# A minibinder against phospholipase A2, mutation by mutation

The target is phospholipase A2 from Lysobacter sp. cf310, possibly a single domain of it.

Target sequence: MCEALRQDVPEGCNVNAPPPVTMNGCGSAGTAGLVPDHLLAPHYVVYGPSTGTVDHTALVVAPFGAVFTSACNAHDACYGHWGADKATCDNSLRNDMVNGANSLIPSSELPRYSTYIQQQANWYSQGLQNPIVESFASNAAYQSAQKQGQCRAYRNLIDQYCN

Starting binder sequence: MSEEEVKELKEKIAEILSKVLGIPLEYAKTLFNVFADDYGINFIMRYKGKQASVRIKDYSPEKNAEGIKEVLEKLGLPEEKIEKIAEEVKKL

Backbone model:
Amino acid sequence: MCEALRQDVPEGCNVNAPPPVTMNGCGSAGTAGLVPDHLLAPHYVVYGPSTGTVDHTALVVAPFGAVFTSACNAHDACYGHWGADKATCDNSLRNDMVNGANSLIPSSELPRYSTYIQQQANWYSQGLQNPIVESFASNAAYQSAQKQGQCRAYRNLIDQYCN
Amino acid sequence: MSEEEVKELKEKIAEILSKVLGIPLEYAKTLFNVFADDYGINFIMRYKGKQASVRIKDYSPEKNAEGIKEVLEKLGLPEEKIEKIAEEVKKL
């Protein structure tokens, strides 16, 4: 059993020091600005109507902090769990984002922001499942995380059957 | 195809692999996976240091059995074990 397990370890898996579960919020190191952890809403929603020179329809940061971080960390961990289904992970992200924002944003503010919470959660979840984007980014991220998760699973098997 | 159906299929095939190959269930679960992506349903397996995968677009007991048979053939398992695994998968 033990020799068979060690022979079966995937190429590139350092089973003695497997990679930790990745939890990088909503964006990866190179894309953090494209998928922020904070809620975006139109300027007029956040600051009210104005006659100034600003673009009142431009998206700005709502004043509630990083309301999506926990949901996105859970999504990263889902991708890293060997055997997890990508669609399951992506569908859970939408609901987790909505629930996270609803728990962190004051209930008196929720009616004003609920549409934008839903839109951003839908955008992230649907973007991850878009066939064009998925072929270059989301599916590659899922496959990479699964490979890391399999390495961790072999570490656990070796611990069980070799020690 | 529903998330629950994928989870159940993965668990049942791992049980069949464990039984037919004579390996612990947790080992069978580690060397075998079923997952859905935008291009279909993927079966992926490792065996004796080799890896193979097959994608199917239609989900049915017959298509699942065909997909598993192709993966096992690519991995070079004995024909007797391939036919037994495929027969059990078709019953799911």

Every structure and binding outcome here comes from prediction, and none from measurement.

## Helix 2 and the surrounding loops and strand

Trial 1 makes E26D in the binder, and its predicted association with the target seems to improve. The starting design has no reliable pose, so there are no old contacts to compare. The new D26, in helix 2, rests against target L157 and Y161 and hydrogen bonds to Y161. Aspartate keeps the charge of glutamate on a shorter arm, which may suit the distance to that tyrosine. This variant becomes the reference, the best design so far, on which the next mutation is made.

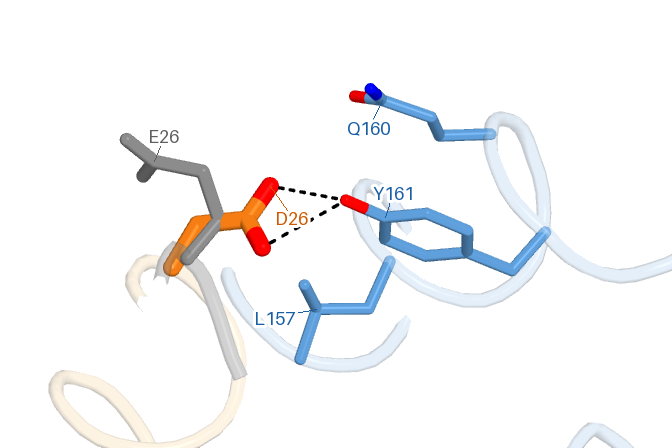
E26D beside target L157, Q160 and Y161, with the old side chain in gray, the new one in orange and target residues in blue. Dashes in these pictures mark polar contacts in a single prediction; only those that persist from model to model count as bonds in the text.

Trial 2 combines P24L+F32S, and the prediction places it far below the reference. Binder P24, in a loop, lies against target M1 and Y161, while F32, in strand 1, only grazes target W82. The variant cannot be placed on the target with confidence. Losing the rigid proline or the bulky phenylalanine could unsettle the binder's shape, but their effects cannot be separated. Neither mutation is kept.

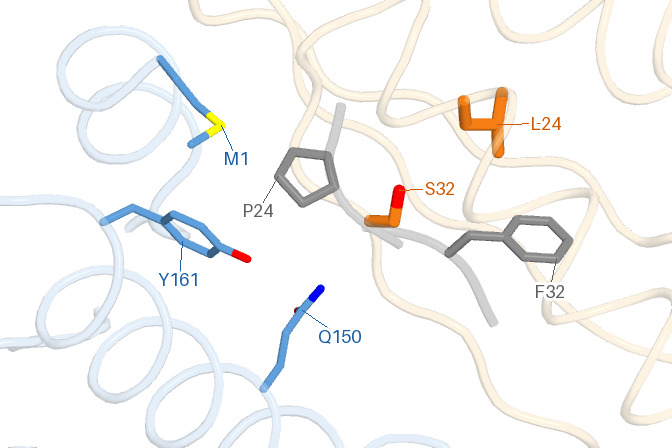
P24L+F32S laid onto the earlier design's pose, with target M1, Q150 and Y161.

Trial 3 checks K48F in silico, and it looks like a major downgrade. The binder's loop residue K48 hydrogen bonds through its backbone to target D8; with phenylalanine there, no dependable pose emerges. A backbone bond does not require lysine, so that contact alone does not explain the loss, although a positive charge near D8 may help. K48 stays.

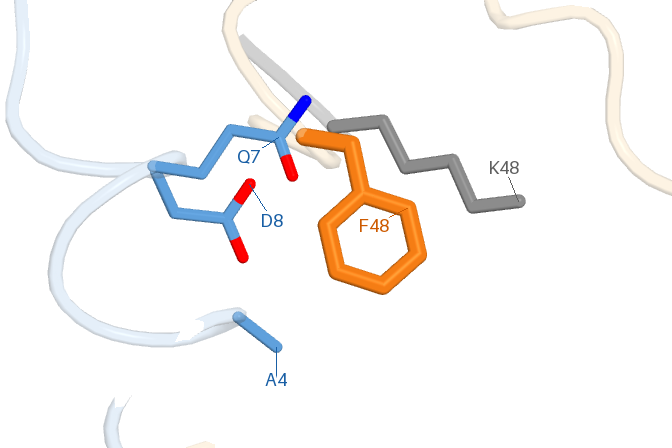
K48F laid onto the earlier design's pose, with target A4, Q7 and D8.

## Strand 1 and the adjoining helix

In trial 4, the F35W variant looks like a better binder than the reference in the model. Both the old and the new ring, on binder strand 1, sit against target Y142. The partner is unchanged, so the gain may come from the broader surface that tryptophan offers it. F35W is carried forward.

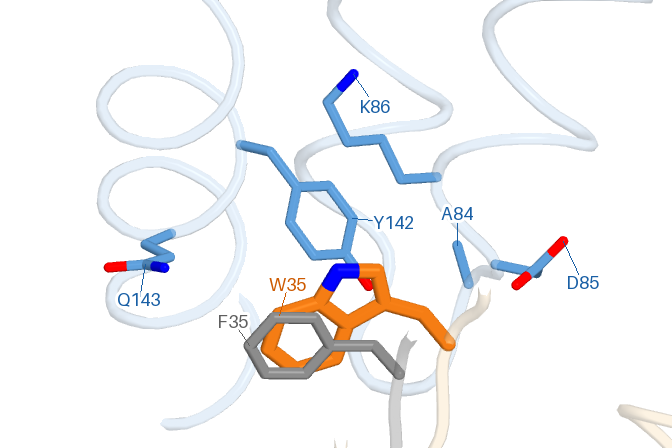
F35W among target A84, D85, K86, Y142 and Q143.

Trial 5 sets T30A against the reference: the variant is predicted to bind much more weakly. Binder T30, in helix 2, nestles against target A153, Y154 and L157, and its backbone hydrogen bonds to W82 and Q150. Alanine keeps the backbone bonds but loses the packing, which suggests that threonine's branched side chain fills a space that matters. Contacts appear elsewhere, from binder Y27, D38 and R46 to target Y154, P131 and V9 respectively, without making up the loss. T30 is retained.

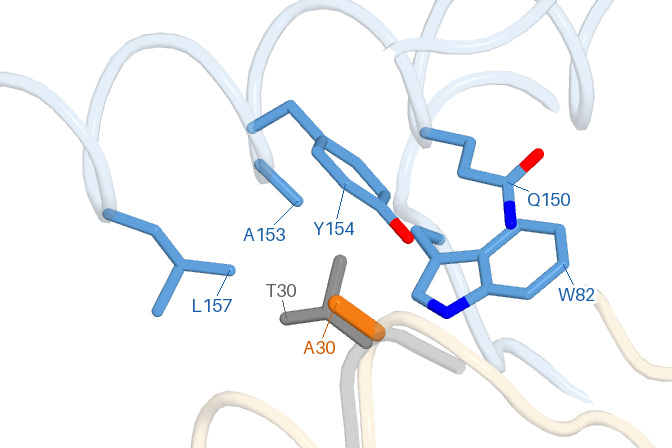
T30A with target W82, Q150, A153, Y154 and L157.

Trial 6 puts A36Y into the binder, and the computed verdict is that binding worsens. A36, in strand 1, just brushes target D85. The much larger tyrosine manages only glancing contact with D85 and A87, so it seems to add bulk without finding a surface to settle on. These light contacts do not establish why it does harm. The reference keeps A36.

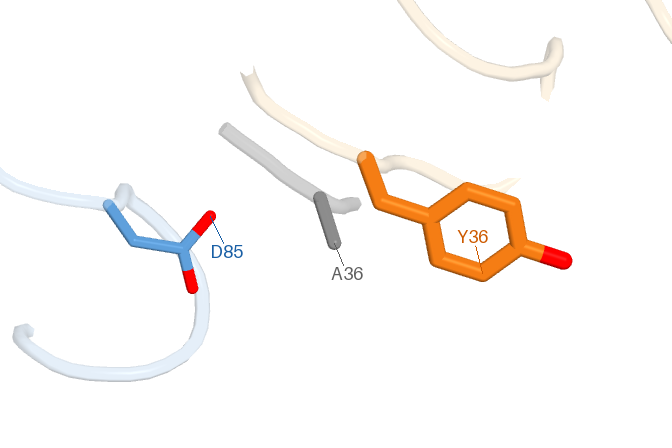
A36Y next to target D85.

## Helix 1 and the loops

With E3A+G49A in trial 7, the modelled association seems to improve. In binder helix 1, E3 leans on target T88, whereas A3 only skims D85 and T88. Binder loop position 49 keeps its backbone hydrogen bond to target D8, and binder R46 gains a hydrogen bond to target Y154. Removing a negative charge near D85 could ease repulsion, and replacing glycine could steady the loop, but neither mutation is tested alone. Both enter the reference.

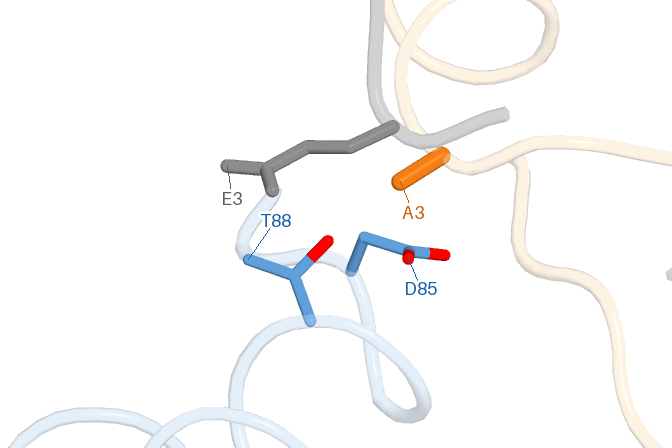
E3A near target D85 and T88.

Trial 8 introduces D38S, which the prediction places far above the reference. Binder D38, in a loop, rests on target P131. Serine keeps that contact and adds hydrogen bonds to target E134 from both its backbone and its side chain. A small, neutral hydroxyl can donate a bond to glutamate, where aspartate would be repelled, and this plausibly explains the gain.

Other parts of the binder engage as well: A3 settles against target T88, N33 bonds to the backbone of target A84, and A36 forms a backbone-to-backbone bond with target A87. D38S is carried forward.

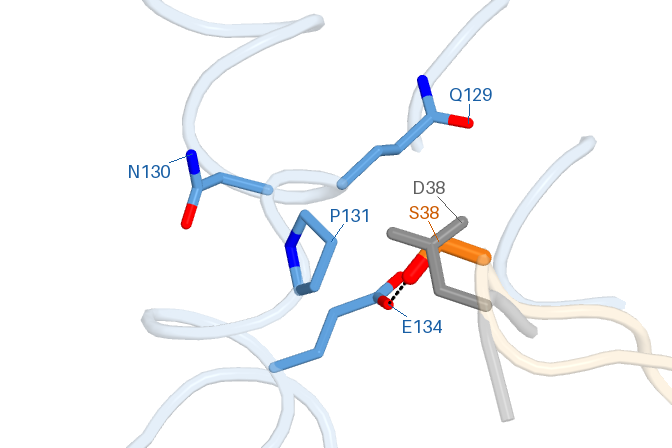
D38S with target Q129, N130, P131 and E134.

## The surface around target W82 and Y142

Checked in silico in trial 9, W35R looks like a large downgrade. In the current reference, binder W35 spreads across target D85, K86, N139, Y142 and Q143. Arginine makes only faint contact with W82, Y142 and Q146. Binder A3 and V6 also lose their packing on target T88 and D85, and D26 loses a hydrogen bond to target Q160. Together with F35W, this suggests that the site favors a broad aromatic face over a flexible, charged chain. W35 stays.

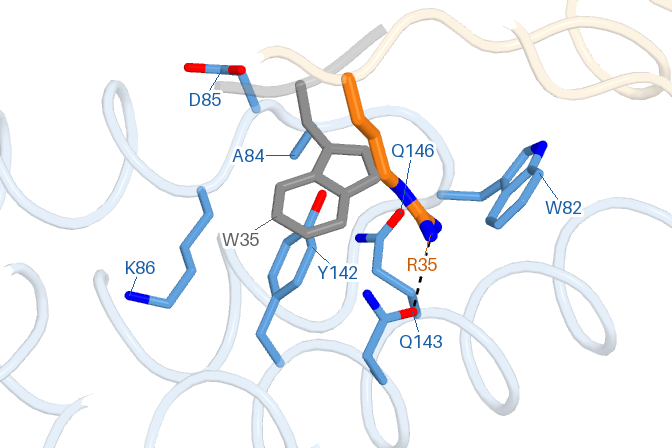
W35R among target W82, D85, K86, Y142, Q143 and Q146.

In trial 10, the T30G variant looks like a worse binder than the reference in the model. Like alanine, glycine preserves the backbone bonds to target W82 and Q150 and gives up the packing on A153, Y154 and L157. Binder Y27 also comes away from target Y154 and L157, and binder Y39 trades its hydrogen bond with target S135 for packing.

Both smaller residues point to the value of threonine's side chain. The drop is milder than for T30A, but the references differ, so it does not show that glycine is preferable to alanine. T30 remains.

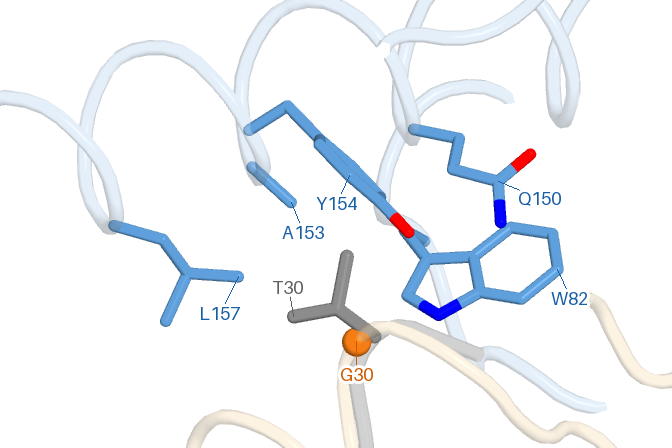
T30G with target W82, Q150, A153, Y154 and L157.

Trial 11 compares N33R with the reference: the variant is expected to bind far more weakly. Binder N33, in strand 1, sits against target W82 and G83 and hydrogen bonds to Y142, Q146 and the backbone of A84. Arginine lies against W82, G83 and Q146 but keeps only the bond to Y142. Binder Y27 loses its contact with target Y154, and T30 those with Q150 and A153. The longer side chain probably cannot fit where the compact amide does, and it is not kept.

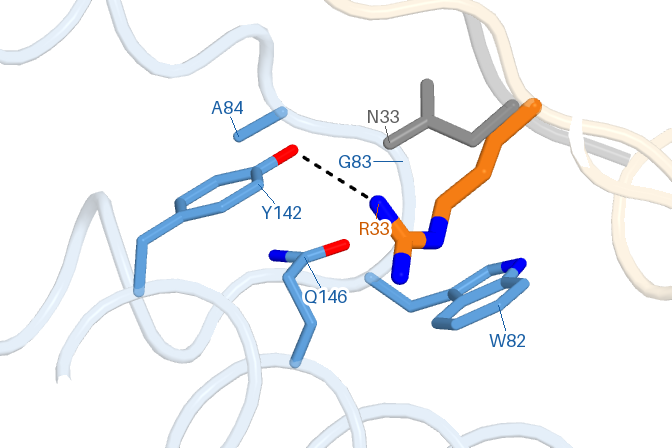
N33R with target W82, G83, A84, Y142 and Q146.

For N33M in trial 12, the computed verdict is that binding worsens sharply. Methionine also contacts target W82, G83 and Q146, but makes none of asparagine's hydrogen bonds. Binder A3, T30 and A36 lose their contacts with target T88, A153 and A87 respectively, though Y39 gains packing on target S135. Since both a charged and a nonpolar replacement fare badly, the site appears to need a short side chain with well-placed polar groups. N33 stays.

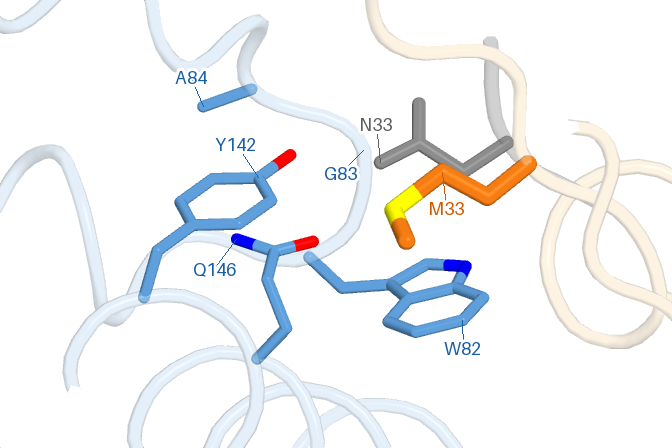
N33M with target W82, G83, A84, Y142 and Q146.

## Around target D8 and G83

With Y27M+Q51E in trial 13, the predicted association seems to hold. Binder Y27, in helix 2, covers target M1, L5, Y154 and L157 and hydrogen bonds to D8; methionine retains only M1 and L157. In strand 3, binder position 51 shifts from grazing target Q150 to grazing K147. Binder K48 gains a backbone bond to D8, while R46 loses its bond to Y154. Either tyrosine's extra contacts are dispensable, or something offsets their loss, perhaps attraction between E51 and K147. The reference is unchanged.

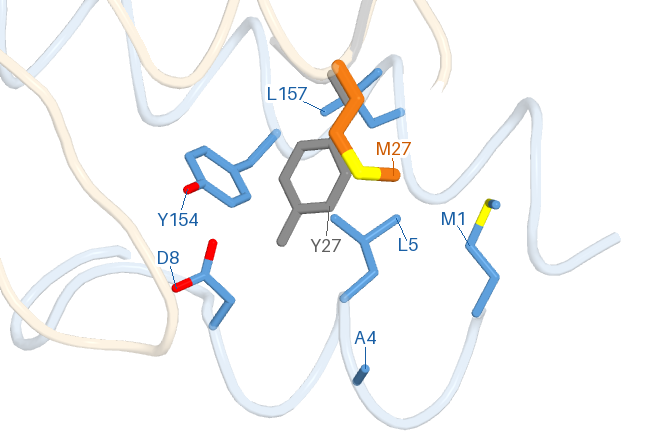
Y27M with target M1, A4, L5, D8, Y154 and L157.

Trial 14 pairs V34M+R46D, and the prediction places it far below the reference. Binder V34, in strand 1, has only slight contact with target D85. R46, in strand 2, forms a salt bridge with target D8, hydrogen bonds to its backbone and to Y154, and lies against P10 and Y154. The variant has no trustworthy pose. Reversing the charge beside D8 is the likelier cause, but V34M may contribute. Both are discarded.

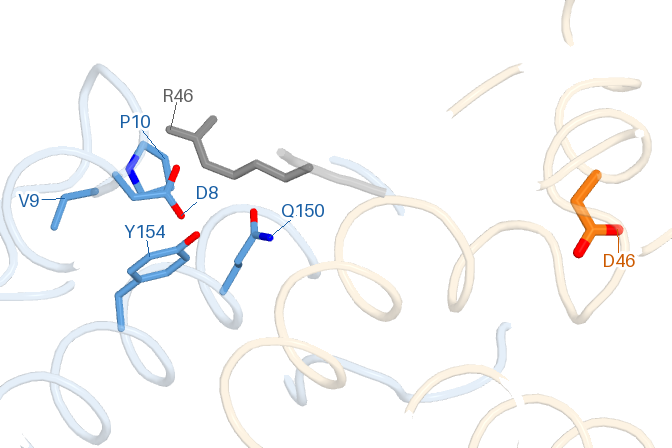
R46D laid onto the earlier design's pose, with target D8, V9, P10, Q150 and Y154.

Trial 15 checks K10I in silico, and it looks like a severe downgrade. Binder K10 reaches from helix 1 to hydrogen bond with the backbone of target G83. Isoleucine's side chain cannot make that bond, and the variant's placement becomes uncertain. The lost bond may be responsible, though an effect on the helix itself is also possible. K10 is retained.

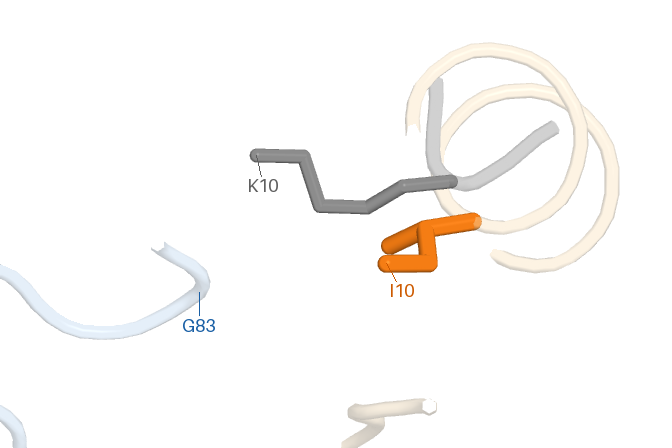
K10I laid onto the earlier design's pose, with target G83.

## The whole interface

The best design is the reference from trial 8, carrying E3A+E26D+F35W+D38S+G49A. It is predicted to bind far better than the start, and its interface is modelled with confidence.

Final binder sequence: MSAEEVKELKEKIAEILSKVLGIPLDYAKTLFNVWADSYGINFIMRYKAKQASVRIKDYSPEKNAEGIKEVLEKLGLPEEKIEKIAEEVKKL

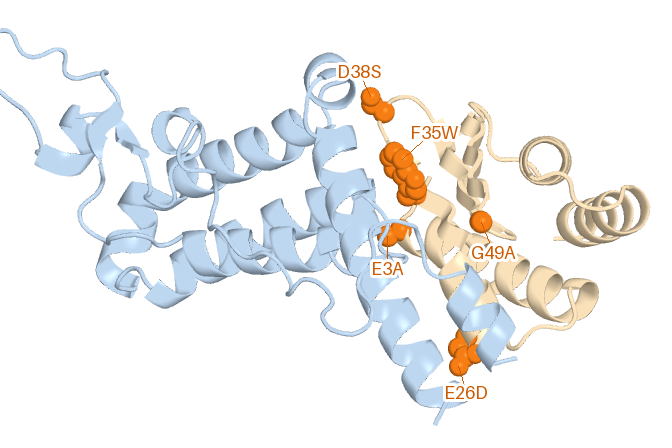
The final complex, with the target in pale blue, the binder in pale orange and side chains that differ from the start as orange spheres.

The predictions favor a binder with three closely fitted side chains: threonine at 30 against target A153, Y154 and L157, asparagine at 33 bonding to A84, Y142 and Q146, and tryptophan at 35 across Y142 and its neighbors. They also favor a short acid at 26 beside target Y161 and a small hydrogen bond donor at 38 beside E134. Lysines at 10 and 48 are worth keeping, as, probably, is arginine at 46 facing target D8. Alanines at 3 and 49 are supported only as a pair.

They disfavor shrinking binder residue 30, lengthening 33, replacing the ring at 35 with a charged chain, adding bulk at 36 and making 10 or 48 hydrophobic. Acidic side chains facing target E134, and probably D8, are also best avoided, as is the pair P24L+F32S.